# Reading a nanobody interface on a DUF3055 protein

The target, a DUF3055 domain-containing protein from Sulfoacidibacillus: MENLDLLYDETEQCPVRYVGFIGLHSHFDLAIVSTSHFYAKKMVISTQTGKMALLSAQEAEDVAYLSSVFAITADEAEELSAFLCANL

The starting nanobody (VHH): EVQLVESGGGLVQTGGSLRLSCTASGSISDLFIMGWYRQVPGTQYELVAGIISNGYTYYEDSVKGRFTISRDNAKNTLYLQMNSLKPEDTGMYYCAGLSSTTIKYSWGQGTQVTVSS

This is the structural model for those sequences.
């Protein structure tokens, strides 16, 4: 899709933070990739489901967006948003 | 690590009220999820009420309308106001908080709530 553009071939060594937590209603296992490839965004991967998103700080506040891209309930997305806002 | 201490439990009659407090040894601003859990001997812990840093609250269905969770960051204290108490609310009540930086739960030692018929 966006990667259909083969005009680049880059390798990056970057930090990956693995974090798992159990919230009030949720269980998240995440990989957070601090990459420079996607300006002002971090890659957030649910290692449970394989769903992922490239998230800005603004998108981390957007509960409806998080609910959609991670296929989680609104209550679960509230918890994920609170975590991401403190950690992106 | 923040230490949590519960207080305010006791013996009350059905229909009575109690206010539980959970006081932290330090700032609770890092605890992005906090909650009250209860356990009746021989059962699993159950979430009674929770609050997240953005202000959203959760209640177990059996306590909705009767219990209110709140937190006061200035006093480093989490509260549970329990109204219209029933015998099935009897149990040990624990305060817990999840750190956003360490991703570890802190748990209190619990406070006993006993509701007599």
């Amino acid at each position: 899709m966006e990667n259909l553009d083969l005009l680049y071939d880059e390798t990056e060594q970057c930090p990956v933070r693995y974090v798992g937590f159990i919230g009030l209603h949720s269980h998240f296992d995440l990989a957070i990739v601090s990459t420079s490839h996607f300006y002002a965004k971090k890659m957030v991967i649910s290692t449970q489901t394989g769903k992922m998103a490239l998230l800005s700080a603004q998108e981390a506040e957007d509960v409806a967006y998080l609910s959609s891209v991670f296929a989680i309930t609104a209550d679960e997305a509230e918890e994920l948003s609170a975590f991401l806002c403190a950690n992106l | 690590e923040v230490q949590l201490v519960e207080s305010g439990g006791g013996l009350v009659q059905t229909g009575g009220s109690l206010r539980l407090s959970c006081t932290a040894s330090g700032s609770i601003s890092d605890l992005f999820i906090m909650g009250w859990y209860r356990q009746v001997p021989g059962t699993q812990y159950e979430l009674v009420a929770g609050i997240i840093s953005n202000g959203y609250t959760y209640y177990e269905d059996s306590v909705k309308g009767r219990f209110t969770i709140s937190r006061d960051n200035a006093k480093n204290t989490l509260y549970l106001q329990m109204n219209s108490l029933k015998p099935e609310d009897t149990g040990m009540y624990y305060c817990a908080g999840l750190s956003s930086t360490t991703i570890k739960y802190s748990w209190g030692q619990g406070t006993q709530v006993t509701v007599s018929s």

The site on the target combines strand residues R17 and V19 to I22, loop residues G23 to H25, and a helical stretch that runs from acidic D75, E78 and E79 through A82, F83 and A86 to N87. Numbering is sequential along each chain, without an antibody scheme.

All structures and binding changes here are computed, with outcomes reflecting how a prediction model scores each interface. Each candidate is built on the best design so far, called the reference, and compared with it.

## I52->R and Y56->V

What follows from making I52->R and Y56->V together in CDR2? The predicted loss is large. In the reference, binder I52 rests against target E78 and E79, and binder Y56 against E78. Arginine might seem suited to these acids, but the candidate cannot be placed reliably on the target, and the two mutations' effects cannot be separated.

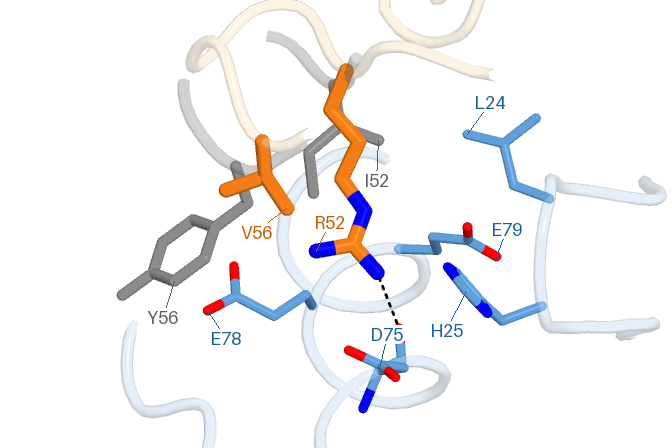
I52->R and Y56->V near target D75, E78 and E79, with old side chains gray, new ones orange and target residues blue. Here and below, any dashes link polar atoms that lie close in one sampled model; some don't hold up in repeat predictions, and the text doesn't count them.

## Y58->N and L98->F

How does Y58->N in CDR2 fare alongside L98->F in CDR3? The candidate is far inferior by the score. Binder Y58 lies against target L24, H25 and D75 and hydrogen-bonds to the D75 backbone, while binder L98 touches target F21. No dependable binding mode emerges after the mutations. Losing a broad ring or crowding F21 could each be responsible.

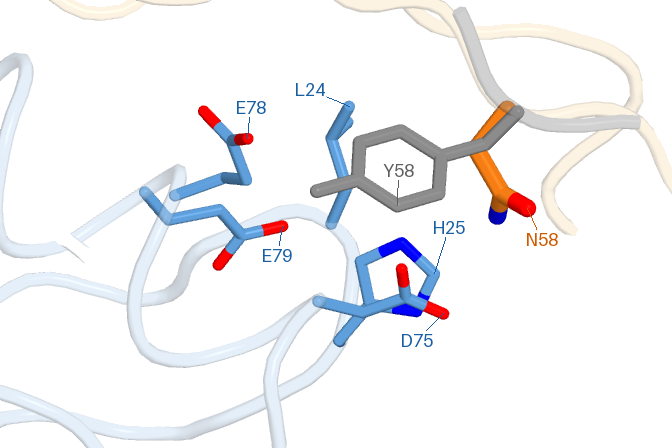
Y58->N near target L24, H25 and D75.

## S100->Y and Y105->E

What do the CDR3 mutations S100->Y and Y105->E do? They are predicted to be highly damaging. The reference has hydrogen bonds from the binder S100 backbone to target N87, and from binder Y105 to the target I22 backbone. The candidate's position is uncertain, but either added bulk at 100 or a charge replacing the ring at 105 could plausibly disturb this arrangement.

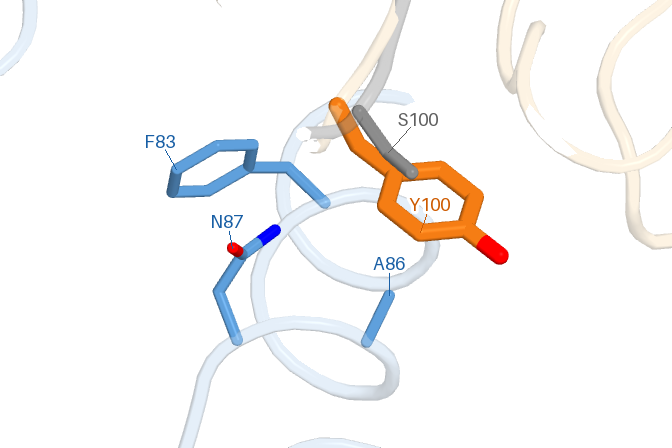
S100->Y near target F83, A86 and N87.

## F32->L

What is the effect of F32->L in CDR1? It brings a predicted loss. Binder F32 reaches target F21, A82 and F83, whereas leucine keeps only A82 and F83. Nearby, binder I33 trades target E79 for G23, and binder I52 picks up target L24. Leucine is still hydrophobic, but apparently too short to bridge helix and strand.

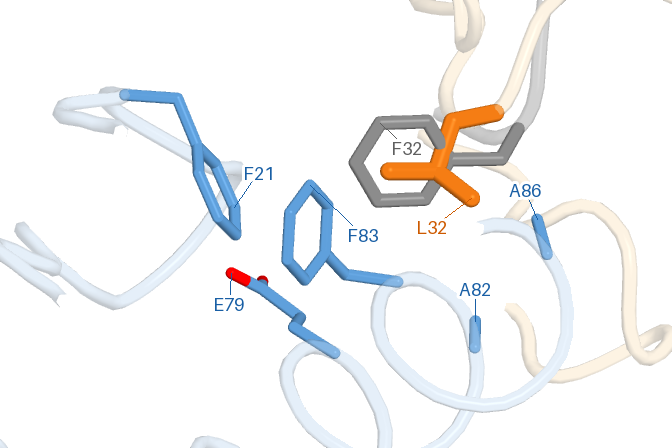
F32->L near target F21, A82 and F83.

## S53->H and T101->K

How does S53->H in CDR2 combine with T101->K in CDR3? The pair is inferior by the score. Binder H53 settles against target A82, which serine only grazes. However, the backbone hydrogen bond from binder T101 to target R17 disappears, leaving lysine with a glancing contact. Repulsion between the positive side chains is possible, though neither mutation is tested alone.

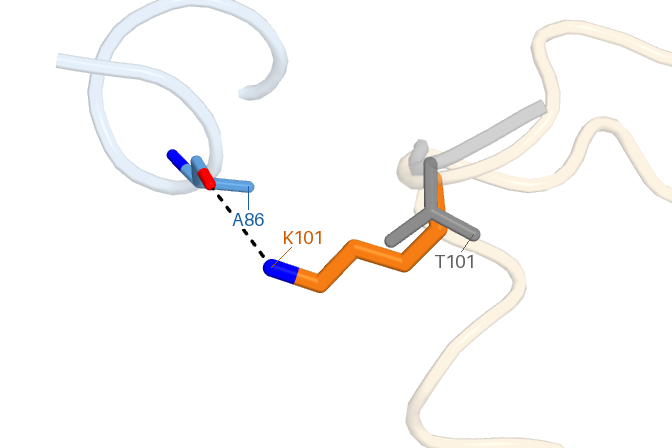
T101->K with target A86.

## I51->M

What happens with I51->M in CDR2? It is predicted to be damaging. Both side chains merely brush target L24, so local contacts do not explain the result. The bond from the binder T101 backbone to target R17 is lost, perhaps through an indirect shift in how the nanobody sits.

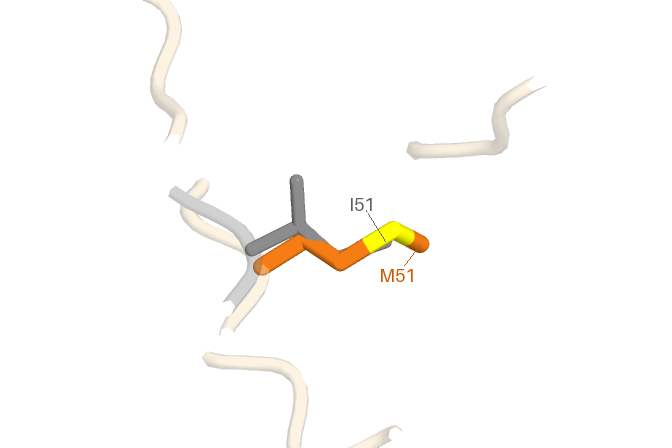
I51->M, with no target residue close enough to be drawn.

## F32->Y

How does F32->Y in CDR1 compare with the reference? It is far inferior by the score. Phenylalanine nestles against target F21, A82 and F83, but with tyrosine the model finds no convincing complex. The only addition is a hydroxyl, which suggests that this nonpolar patch has no room or bonding partner for it. The starting design is still the reference.

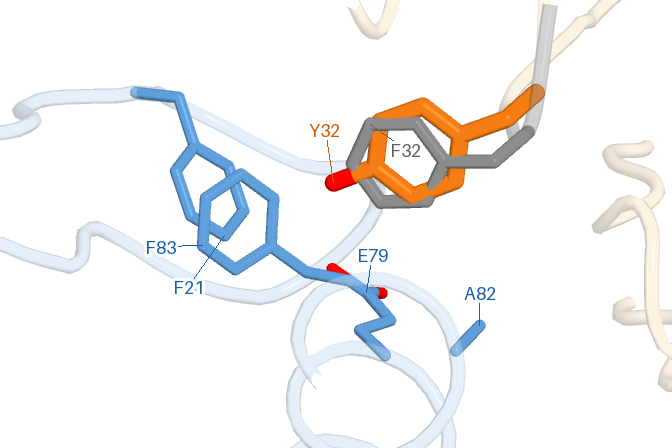
F32->Y near target F21, A82 and F83.

## I52->L

What comes of I52->L in CDR2? The result is a predicted gain. Binder L52 keeps isoleucine's contacts with target E78 and E79 and also reaches A82. Leucine branches farther from the backbone, which may fit the helix better, including the nonpolar stems of the glutamates. This candidate becomes the reference.

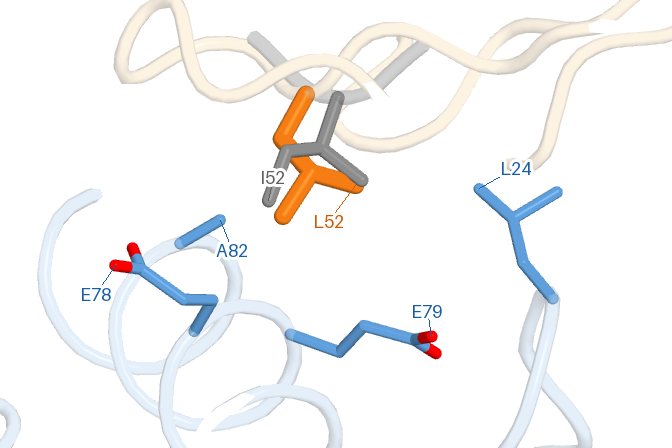
I52->L near target E78, E79 and A82.

## F32->W and S100->Y

What results from F32->W in CDR1 together with S100->Y in CDR3? There is a large predicted loss. Binder W32 retains the contacts with target F21, A82 and F83. Binder Y100 lies against target F83 and A86, but lacks the backbone hydrogen bonds that S100 makes to target R17 and N87 in this reference. Tyrosine may displace the loop, although tryptophan's bulk could also contribute.

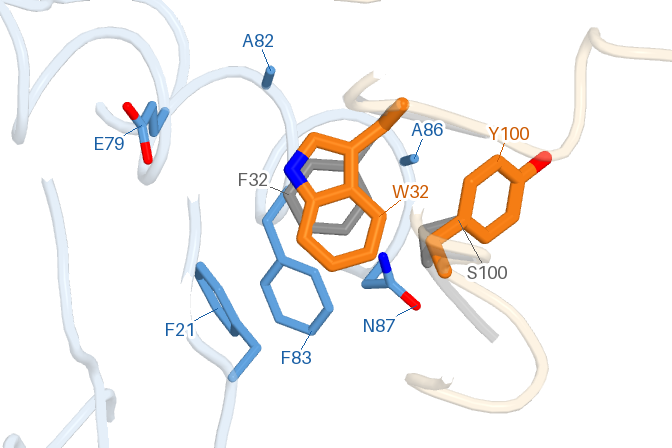
F32->W and S100->Y near target F21, A82, F83, A86 and N87.

## I103->V

How does the design respond to I103->V in CDR3? The mutation is predicted to be advantageous. Valine touches the same target residues as isoleucine, V19, F21 and F83, so the contacts alone give no explanation. A slightly smaller hydrophobic group may simply sit more comfortably there. V103 joins L52 in the reference.

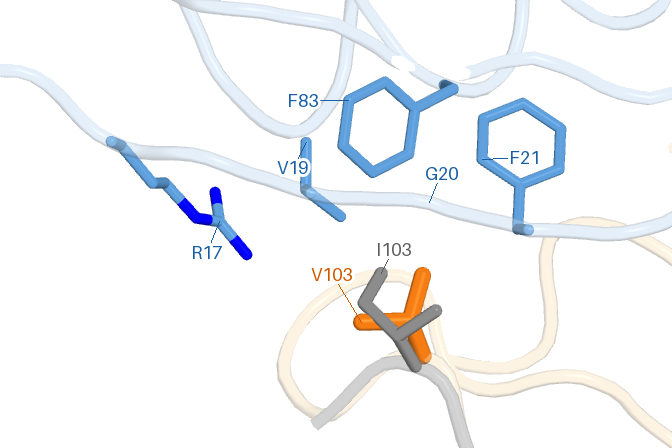
I103->V near target V19, F21 and F83.

## S100->A and Y105->W

Where do S100->A and Y105->W in CDR3 leave the design? It is superior by the score. Binder A100 preserves the backbone hydrogen bond to target N87, which needs no serine hydroxyl. Binder W105, like tyrosine, bonds to the target I22 backbone, and its wider ring also covers G23. That extra packing may help, but the credit belongs to the pair, and both mutations enter the reference.

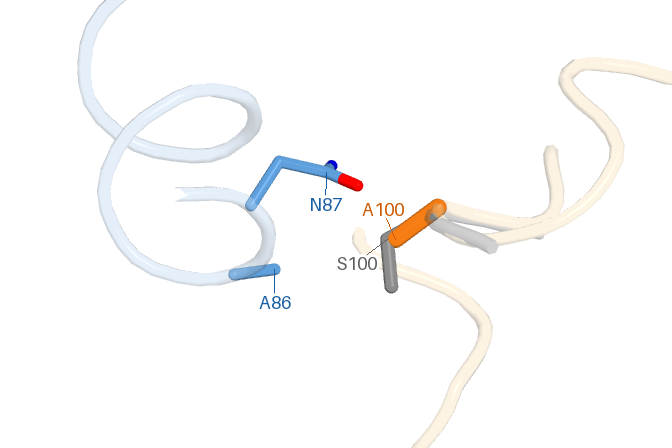
S100->A near target A86 and N87.

## N54->Y

What does N54->Y in CDR2 do? It is predicted to be severely damaging. Binder N54 hydrogen-bonds to target E78. Tyrosine does too, while adding a bond to the E78 backbone and contact with A82. These contacts do not account for the outcome, and they show that a richer set of interactions need not score better.

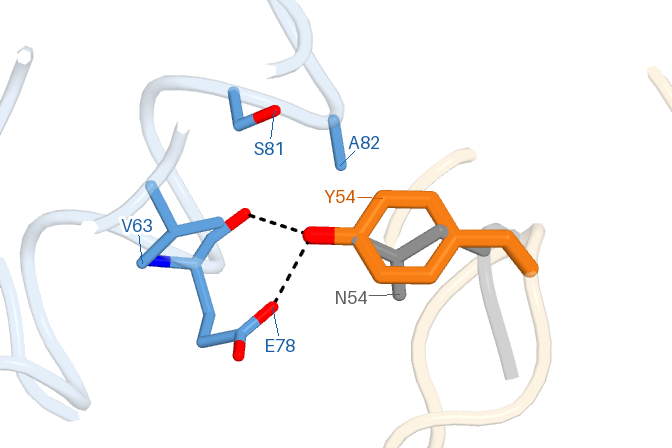
N54->Y near target E78, S81 and A82.

## F32->I

How does F32->I in CDR1 perform? It is inferior by the score. Like leucine, isoleucine holds on to target A82 and F83 but gives up F21. The shared pattern suggests that phenylalanine's reach and flat ring matter beyond hydrophobicity alone.

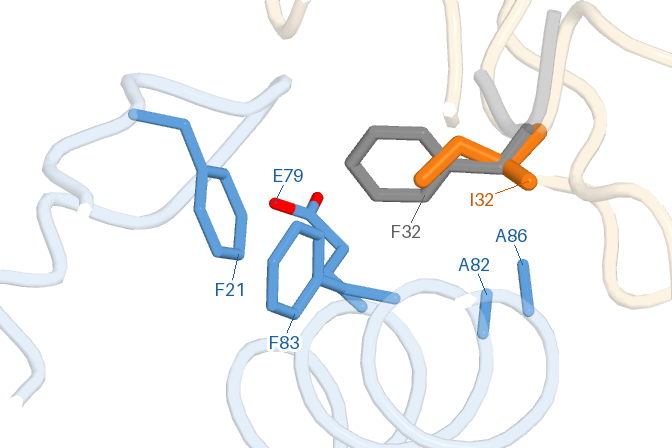
F32->I near target F21, A82 and F83.

## F32->R and A100->L

What happens when F32->R in CDR1 accompanies A100->L in CDR3? The predicted loss is large. Binder R32 abandons phenylalanine's packing and only skims target A82 and A86. Binder L100 meets target A82 and F83 but loses the backbone bond to N87. Binder L98 also loses target F21, and binder V103 loses F83. Charge and bulk may both disrupt this hydrophobic cluster.

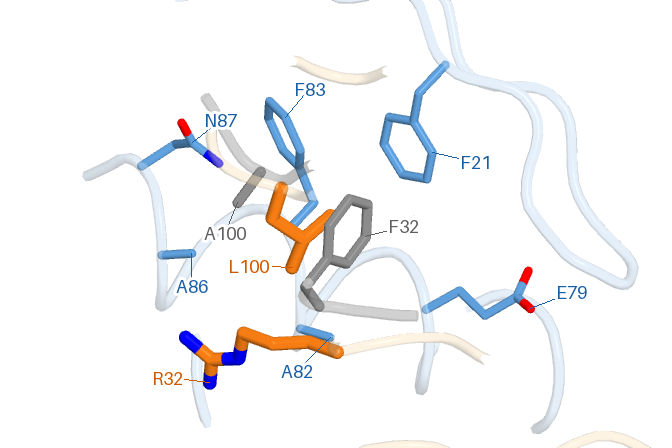
F32->R and A100->L near target F21, A82, F83, A86 and N87.

## W105->F

What is the outcome of W105->F in CDR3? The candidate is far inferior by the score. Tryptophan bonds to the target I22 backbone and lies over G23, whereas phenylalanine makes no consistent contact with the target. Tyrosine and tryptophan can each donate a hydrogen bond and phenylalanine cannot, so a ring alone seems insufficient here.

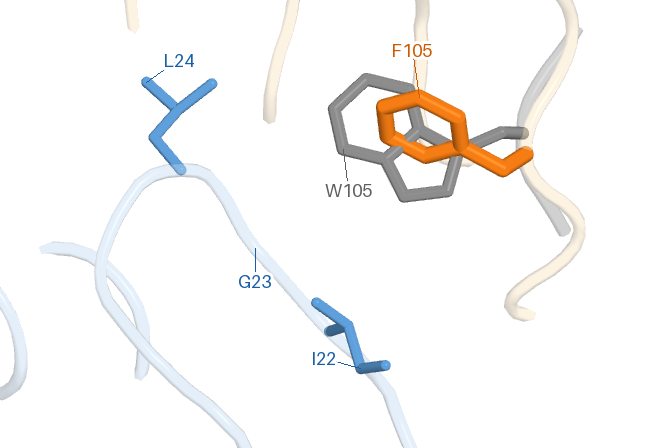
W105->F near target I22, G23 and L24.

## L52->R

How does L52->R in CDR2 fare on its own? It produces a large predicted loss. Leucine sits against target E78 and E79, while arginine leaves the complex without a trustworthy arrangement, as it does when paired with Y56->V. Despite the neighboring acids, this position appears to need compact nonpolar packing more than an opposite charge.

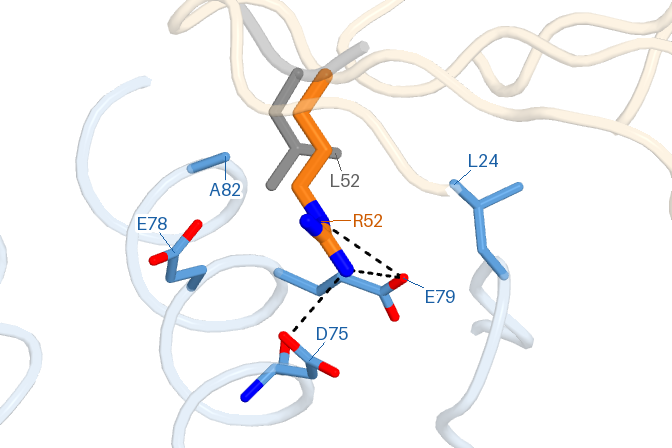
L52->R near target D75, E78, E79 and A82.

## The resulting design

The best design overall carries I52->L, S100->A, I103->V and Y105->W: EVQLVESGGGLVQTGGSLRLSCTASGSISDLFIMGWYRQVPGTQYELVAGILSNGYTYYEDSVKGRFTISRDNAKNTLYLQMNSLKPEDTGMYYCAGLSATTVKWSWGQGTQVTVSS

It is far superior to the start by the score, and its interface is modelled with confidence. In this model binder Y56 hydrogen-bonds to target D75, and binder Y58 rests on target H25. The contact between binder L52 and target A82 does not persist, so it is an uncertain explanation for that predicted gain.

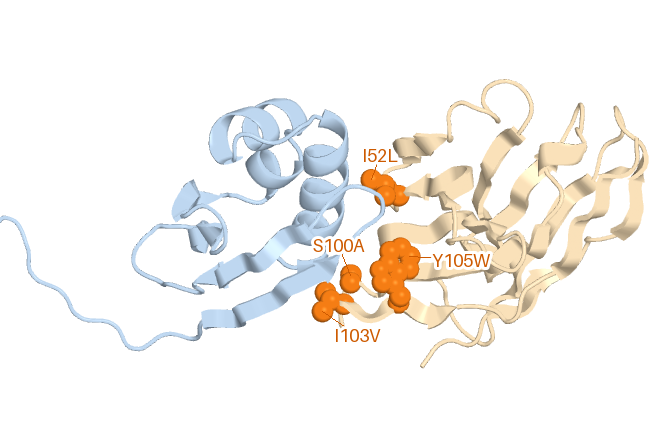
The whole final complex, with the target pale blue, the binder pale orange and side chains that differ from the start shown as orange spheres.

## What this target wants from a binder

The predictions favor a closely fitted hydrophobic center around target V19, F21, A82 and F83. The binder supplies it with phenylalanine at 32, leucine at 98 and valine at 103. Position 32 does worse with a shorter aliphatic side chain or an added hydroxyl. Binder I33 and framework L47 extend the packing to target L24, though neither is varied.

In CDR3, the predictions favor a ring that can donate a hydrogen bond at 105, facing the target I22 backbone, with tryptophan in the best design. A small residue at 100 and threonine at 101 suit the backbone bonds to target N87 and R17. Every candidate with a bulky residue at 100 fares much worse, although each also carries another mutation.

Along the acidic part of the target helix, the favored binder residues are leucine at 52 and asparagine at 54, with isoleucine kept at 51 and the tyrosines at 56 and 58 retained. The predicted changes to avoid include arginine at 52, tyrosine at 32 or 54, and phenylalanine at 105.